Designing a minibinder for SdhE

How can a binder cover greasy side chains when charged groups, which are costly to take out of water, lie right beside them? This site on the gammaproteobacterial FAD assembly factor SdhE poses that problem, with leucines and acidic residues sharing a mostly helical surface.

Target sequence: MISNEERNRLCWRSRRGVLELDLLLGPFIQEMYEALTPEQRKTYALLLEQEDTDLLDWFARKKVAENDSLQKLVDIILDHA

Starting binder, 79 residues: LREFRRAVDRFIREYKRVKEGKAPLSEGYFADIDSLLRAALRKYADLARRDREASYLYRRLEFLHTLFRRAARKWRAAQ

Co-folded model of the target and the binder:
């Protein structure tokens, strides 16, 4: 039996209070956590530490994240939407 | 600004309807939504340059535009 502490934390932190972000991130992590690699899960945790304005700009394709892993994850999240 | 906030809220609710399978999806539906989104982006662009809250709402609207374009592509691919 695996601990789901990380999964629960990521799900909880995915609620940003910005409705369109919540509609994107919540379903993504709930549905995709098991399919993500450990490194992708770490990258997702890093994504959640970013400011809402940065998230909005990346998901709207207004900016490209300087971190390649972060940008690839942004793309994966948008493809899942 | 109140009008802009209400417009963003309406687009959010409409996107929820798309995700919940309650919207009447068609080529015309997505074309109409895209037209309304682009009109709102043009209408509020100057306000967004001058007001911090409007700038934030504008970012949210740009993201919603991306979400609707993506939903349209997925729907079209499934036809």
């Amino acid at each position: 039996m695996i601990s789901n502490e990380e999964r629960n934390r990521l799900c909880w932190r995915s609620r940003r209070g910005v409705l369109e972000l919540d509609l994107l991130l919540g379903p993504f992590i709930q549905e995709m956590y098991e399919a993500l690699t450990p490194e992708q899960r770490k990258t997702y945790a890093l994504l959640l530490e970013q400011e809402d304005t940065d998230l909005l700009d990346w998901f709207a394709r207004k900016k490209v994240a300087e971190n390649d892993s972060l940008q690839k994850l942004v793309d994966i999240i948008l493809d899942h939407a | 600004l109140r009008e802009f906030r209400r417009a963003v809220d309406r687009f959010i609710r409409e996107y929820k309807r798309v995700k919940e399978g309650k919207a009447p999806l068609s080529e015309g539906y997505f074309a109409d939504i895209d037209s309304l989104l682009r009109a709102a982006l043009r209408k509020y662009a100057d306000l967004a340059r001058r007001d911090r809250e409007a700038s934030y709402l504008y970012r949210r609207l740009e993201f919603l535009h991306t979400l609707f374009r993506r939903a349209a592509r997925k729907w079209r691919a499934a036809q």

All structures and binding effects here are computed, and none has been tested experimentally. Each candidate is made from, and compared with, the working design, the best so far. Its mutations carry forward only if it improves on that design.

Q: Is the F63→M variant a stronger binder?

A: No, it is predicted to be weaker. Binder F63, on helix 3, rests against target E20, L21, L24, L56 and F59. Methionine reaches the same residues, but a flexible chain probably fills the space less well than a rigid ring. Binder R70 also loses its packing and backbone hydrogen bond with target D79.

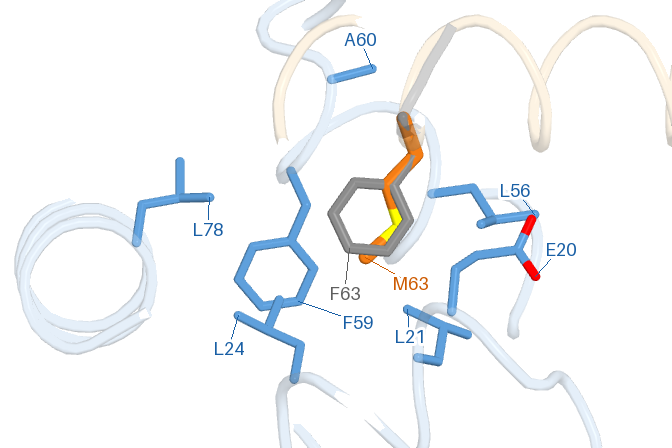
F63→M near target E20, L21, L24, L56 and F59, with the old side chain gray, the new one orange and target residues blue. In every panel, a dashed line is a polar contact in that particular model; the text counts only contacts that most of the models share.

Q: Does R60→N/E62→Y/R70→H give better affinity than the working design has?

A: No, far poorer predicted affinity. These helix 3 residues originally form salt bridges with target E20, K62 and D79, respectively, and the candidate cannot be placed reliably on the target. Losing the charge pairs is a plausible cause, though no single mutation can be blamed.

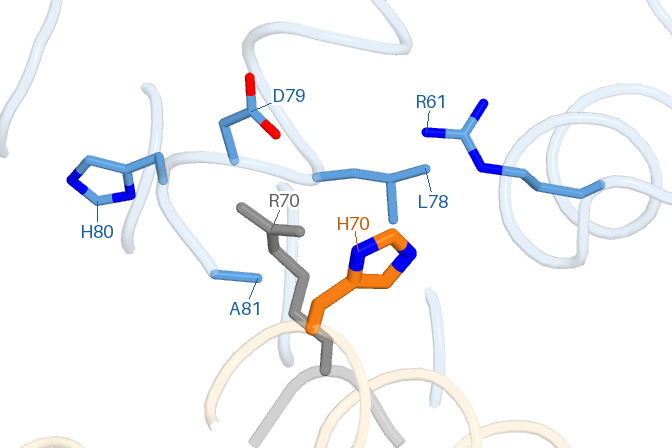
R70→H near target L78, D79 and H80.

Q: Could Y15→L/R60→K/R70→K cost the binder some of its grip?

A: Yes, the modelled grip loosens. On helix 1, leucine meets target L23, which tyrosine only grazes. Binder K60 keeps the salt bridge to target E20 but loses V18 and L56, while binder K70 retains only packing against target L78. Preserving charge need not preserve the contacts of arginine's broad tip.

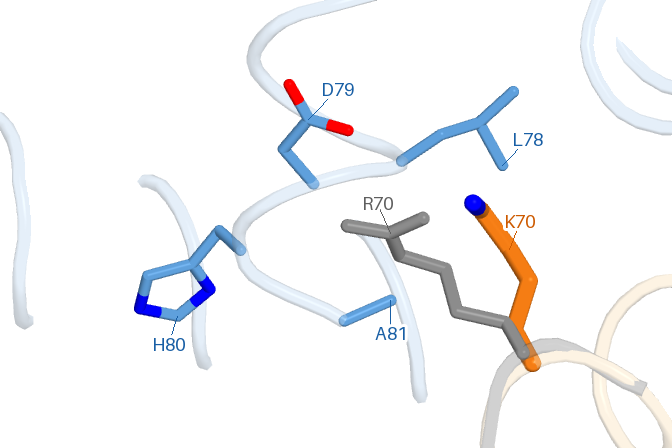
R70→K beside target L78 and D79.

Q: Where does I12→L/R70→K land relative to the working design?

A: Below it, by prediction. Leucine on helix 1 keeps contact with target L19 and adds E20. Lysine still hydrogen-bonds to the backbone of target L78, but gives up the salt bridge and hydrogen bond to D79. Either mutation could be responsible.

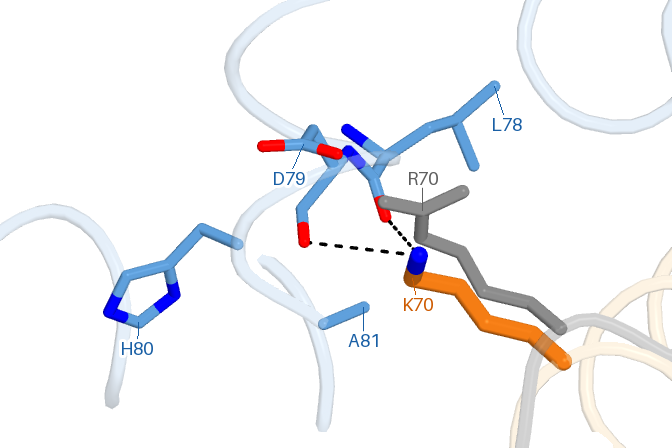
R70→K near target L78, D79 and A81.

Q: Is the I12→S/F63→Y/R70→S variant a stronger binder?

A: Yes, it is predicted to be stronger and becomes the working design. Binder S12 stays against target L19 and adds a hydrogen bond to E20. Tyrosine bonds to the target's E20 backbone and trades L24 for A60, while binder S70 lets go of target L78 and D79. Elsewhere, binder K16 and L67 gain contact with target L19 and E20, respectively. The net gain does not show which mutations help.

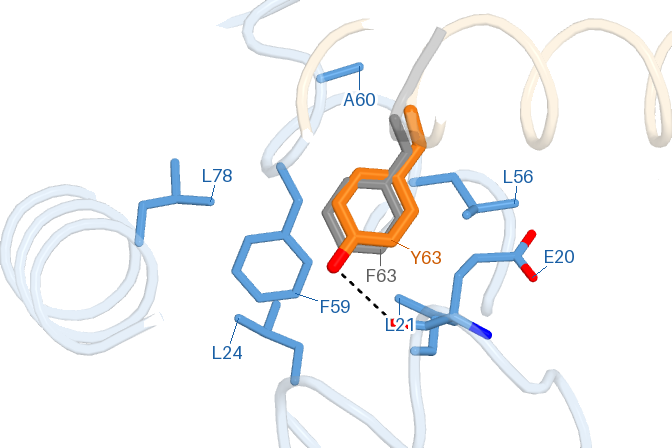
F63→Y among target E20, L21, L24, F59 and A60.

Q: Does K16→L/E62→D/L64→D improve affinity?

A: No, computed affinity is far poorer, with no dependable bound arrangement. In the working design, K16 on helix 1 lies against target L19 and L23, E62 pairs with target K62, and L64 on helix 3 covers target E20. Aspartate at 64 may repel that glutamate, although the other mutations could contribute.

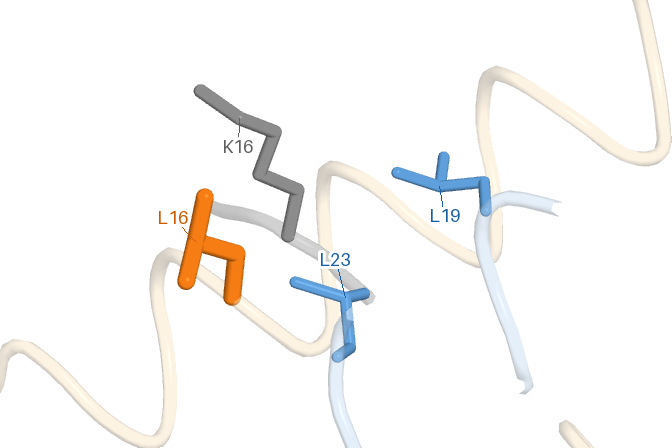
K16→L beside target L19 and L23.

Q: Could R13→W/R60→V cost the binder some grip?

A: Yes, the predicted grip loosens greatly, and the binding geometry becomes uncertain. Binder R13, on helix 1, only brushes target L19, whereas R60 pairs with target E20 and lies across V18 and L56. Valine has neither arginine's charge nor its reach, making it the likelier culprit.

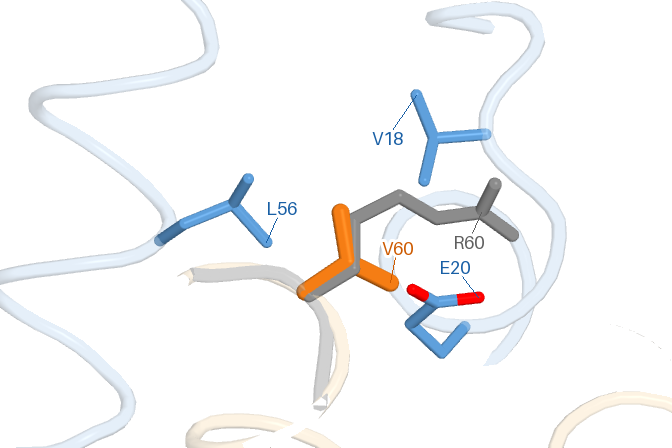
R60→V overlaid on the earlier design's pose, near target V18, E20 and L56.

Q: Where does Y56→S/K74→M land?

A: Far below the working design in predicted binding, without a trustworthy model of the complex. On helix 3, Y56 covers target T53 and L56, and K74 hydrogen-bonds to the backbone of target A81. Serine removes the ring and methionine cannot donate that bond, so both ends of the interface may suffer.

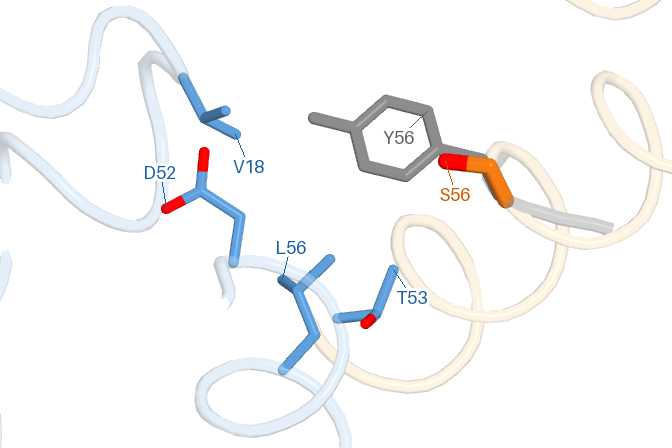
Y56→S overlaid on the earlier design's pose, near target T53 and L56.

Q: Is the Y63→F variant a stronger binder?

A: Yes, it is predicted to be far stronger and becomes the working design. Removing the hydroxyl sacrifices the hydrogen bond to the target's E20 backbone but restores contact with L24. Binder T66 also stops packing against target A60. This largely nonpolar pocket probably charges more for burying a hydroxyl than the bond repays, and the earlier gain seems to have come despite tyrosine.

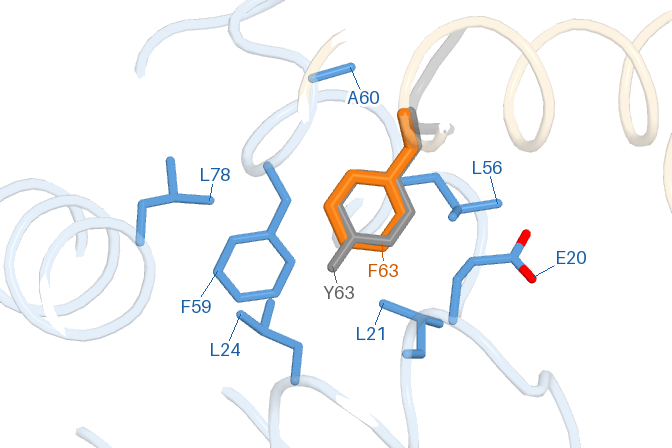
Y63→F among target E20, L21, L24, L56 and F59.

Q: Does E62→D/F63→L/L64→Q give better affinity?

A: No, poorer predicted affinity. Aspartate preserves the salt bridge to target K62, and glutamine adds a hydrogen bond to target E20 while staying against it. Leucine at 63, however, falls short of target L21. An underfilled pocket may outweigh the new bond.

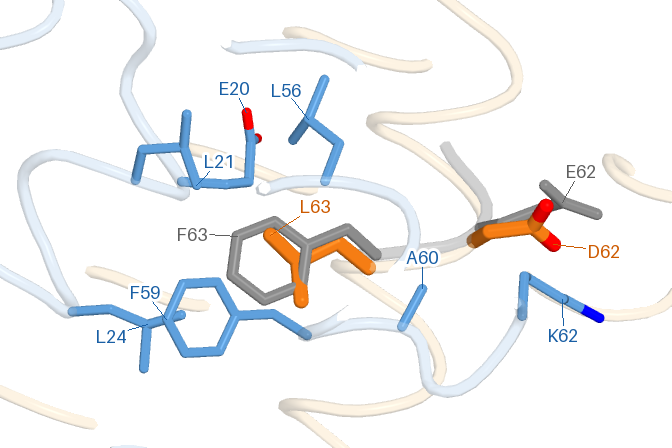
E62→D/F63→L near target L21, L24, F59 and K62.

Q: Could L64→I/L67→K cost the binder some grip?

A: Yes, the modelled grip loosens sharply, leaving the new contacts unknown. Both helix 3 leucines face target E20, L67 only lightly. Lysine might seem a natural partner for that acid, but it could be costly to bury, and isoleucine's branch near the backbone may fit poorly.

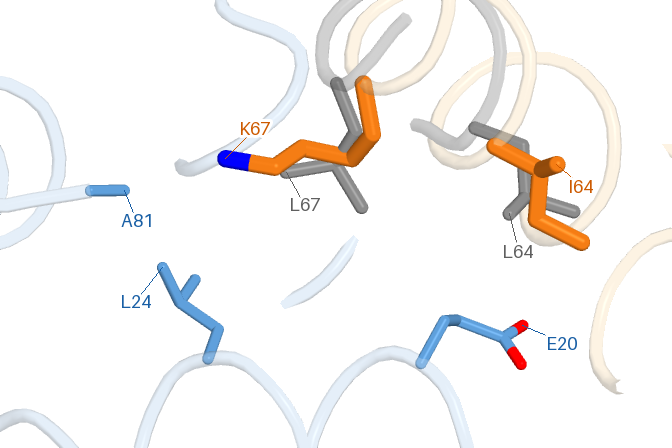
L64→I/L67→K near target E20, L24 and A81.

Q: Where does Y56→F/S70→I land?

A: Above the working design by prediction, so both mutations carry forward. Phenylalanine keeps target T53 and L56 and adds V18 and D52. Isoleucine reaches target L78, whereas serine has no lasting contact. Broader nonpolar packing probably explains the gain, though the credit cannot be divided.

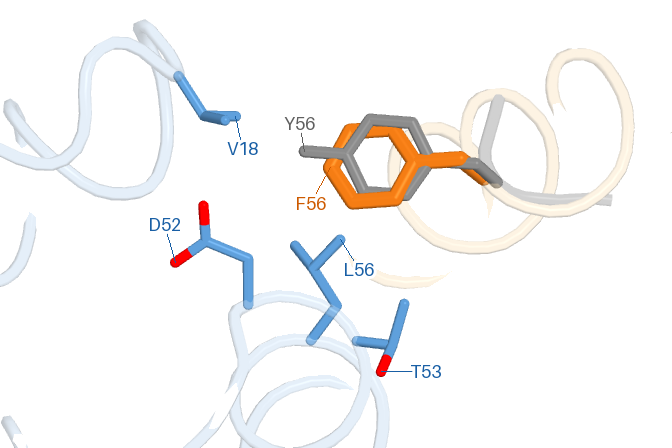
Y56→F among target V18, D52, T53 and L56.

Q: Is the S12→A/Y15→F variant a stronger binder?

A: No, it is predicted to bind about as well, and the working design stays. Alanine exchanges the hydrogen bond with target E20 for packing against L19, and phenylalanine at 15 eases away from target L23. Binder F63 picks up target A60. These small gains and losses may cancel.

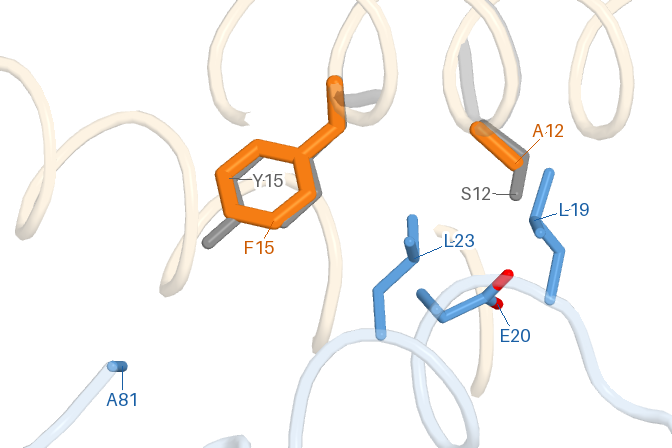
S12→A/Y15→F near target L19, E20 and L23.

Q: Does F63→P improve affinity?

A: No, computed affinity is far poorer. Proline touches target L56, F59 and A60 but abandons E20, L21 and L24. Lacking a backbone NH, it may also distort helix 3. Despite some new contacts elsewhere, binder Y15, K16 and F56 lose target L23, L19 and D52, respectively.

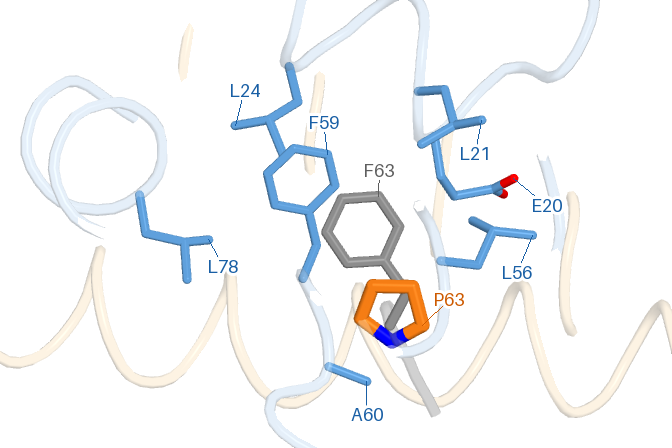
F63→P near target L21, L24, L56 and F59.

Q: Could F63→I cost the binder some grip?

A: Yes, the predicted grip loosens greatly. Isoleucine keeps target E20, L56 and F59 but misses L21 and L24, and binder K16 and L67 lose target L19 and E20, respectively. Being hydrophobic is apparently not enough here without the ring's reach and shape.

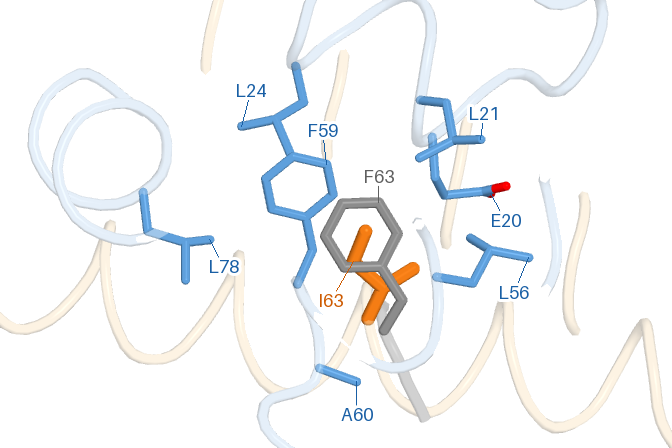
F63→I near target E20, L21, L24 and F59.

Q: Where does F56→L/L64→F land?

A: Far below the working design in predicted binding, with no convincing placement on the target. Leucine may cover target V18, D52, T53 and L56 less fully than the ring does, while phenylalanine at 64 may crowd target E20.

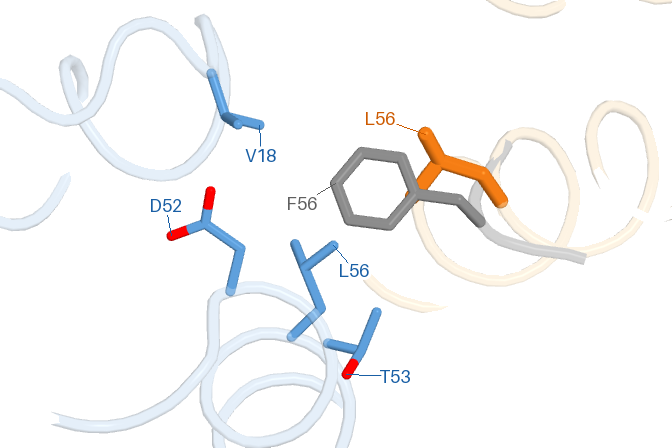
F56→L near target V18, D52, T53 and L56.

Q: Is the K19→V variant a stronger binder?

A: No, it is expected to bind about as well, so lysine stays. Binder K19, on helix 1, merely skims target A81, and valine makes no persistent contact. The position seems peripheral.

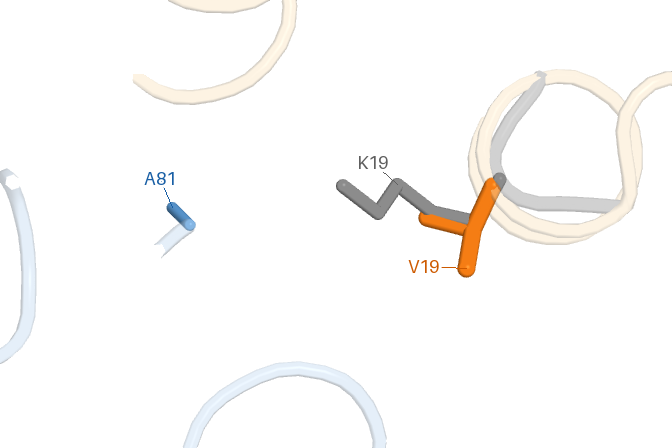
K19→V near target A81.

Q: Does F56→W/R60→G/F63→W give better affinity?

A: No, far poorer predicted affinity, and no reliable complex emerges. Tryptophans may be too bulky where the two phenylalanines flank target L56. Glycine removes the salt bridge to target E20 and tends to destabilize helices. Any of these could contribute.

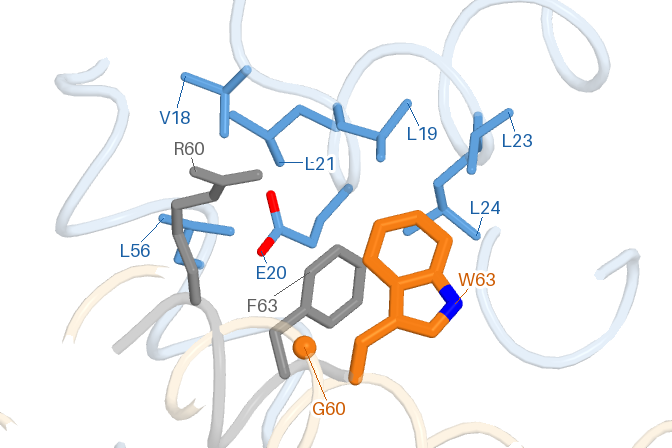
R60→G/F63→W near target V18, E20, L21, L24 and L56.

Q: Could E62→S/L64→D cost the binder some grip?

A: Yes, the modelled grip loosens severely, and the binder's position is unresolved. Serine cannot keep the salt bridge to target K62, and aspartate replaces leucine beside target E20. Both candidates with this aspartate fare badly, which suggests repulsion, but both also alter binder E62.

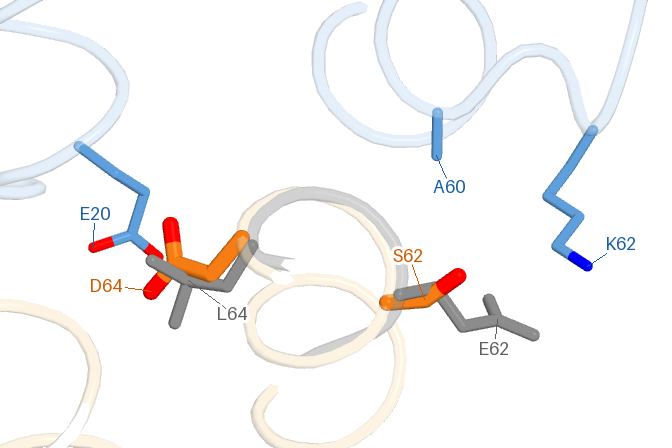
E62→S/L64→D overlaid on the earlier design's pose, near target E20, A60 and K62.

The best design overall is the Y56→F/S70→I candidate. It differs from the start by I12→S/Y56→F/R70→I and is predicted to bind far better.

Final sequence: LREFRRAVDRFSREYKRVKEGKAPLSEGYFADIDSLLRAALRKYADLARRDREASFLYRRLEFLHTLFRIAARKWRAAQ

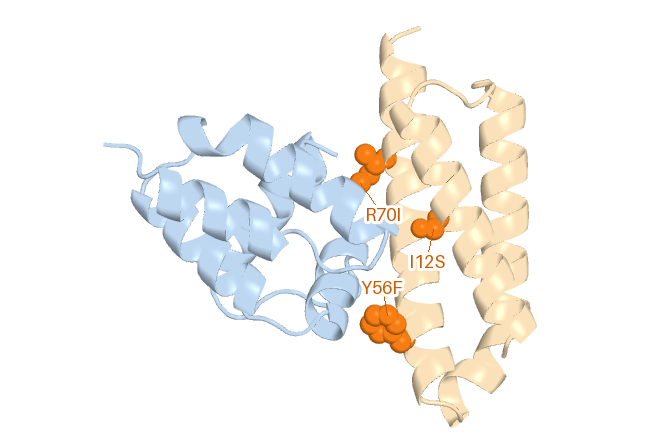
The final complex, with the target pale blue, the binder pale orange and side chains that differ from the start as orange spheres.

The predictions favor an interface carried by binder helix 3, with phenylalanine at 63 reaching target L21, L24, L56 and F59. This is the firmest lesson, since methionine, tyrosine, isoleucine and proline each do worse in single-mutation comparisons. Combined mutations support phenylalanine at binder position 56, leucine at 64 and isoleucine at 70 against target L78.

Around that core, the favored design pairs binder R59, R60 and E62 with target D57, E20 and K62, respectively, while binder T66 and K74 hydrogen-bond to the target backbone. R59 and T66 are never varied, so their importance is untested. Helix 1 appears more tolerant, accepting a small serine or alanine at 12, tyrosine or phenylalanine at 15, and lysine or valine at 19. The predictions discourage adding a hydroxyl or losing the ring at 63 and, less certainly, shortening R60, shrinking residue 56 or placing an acid beside target E20.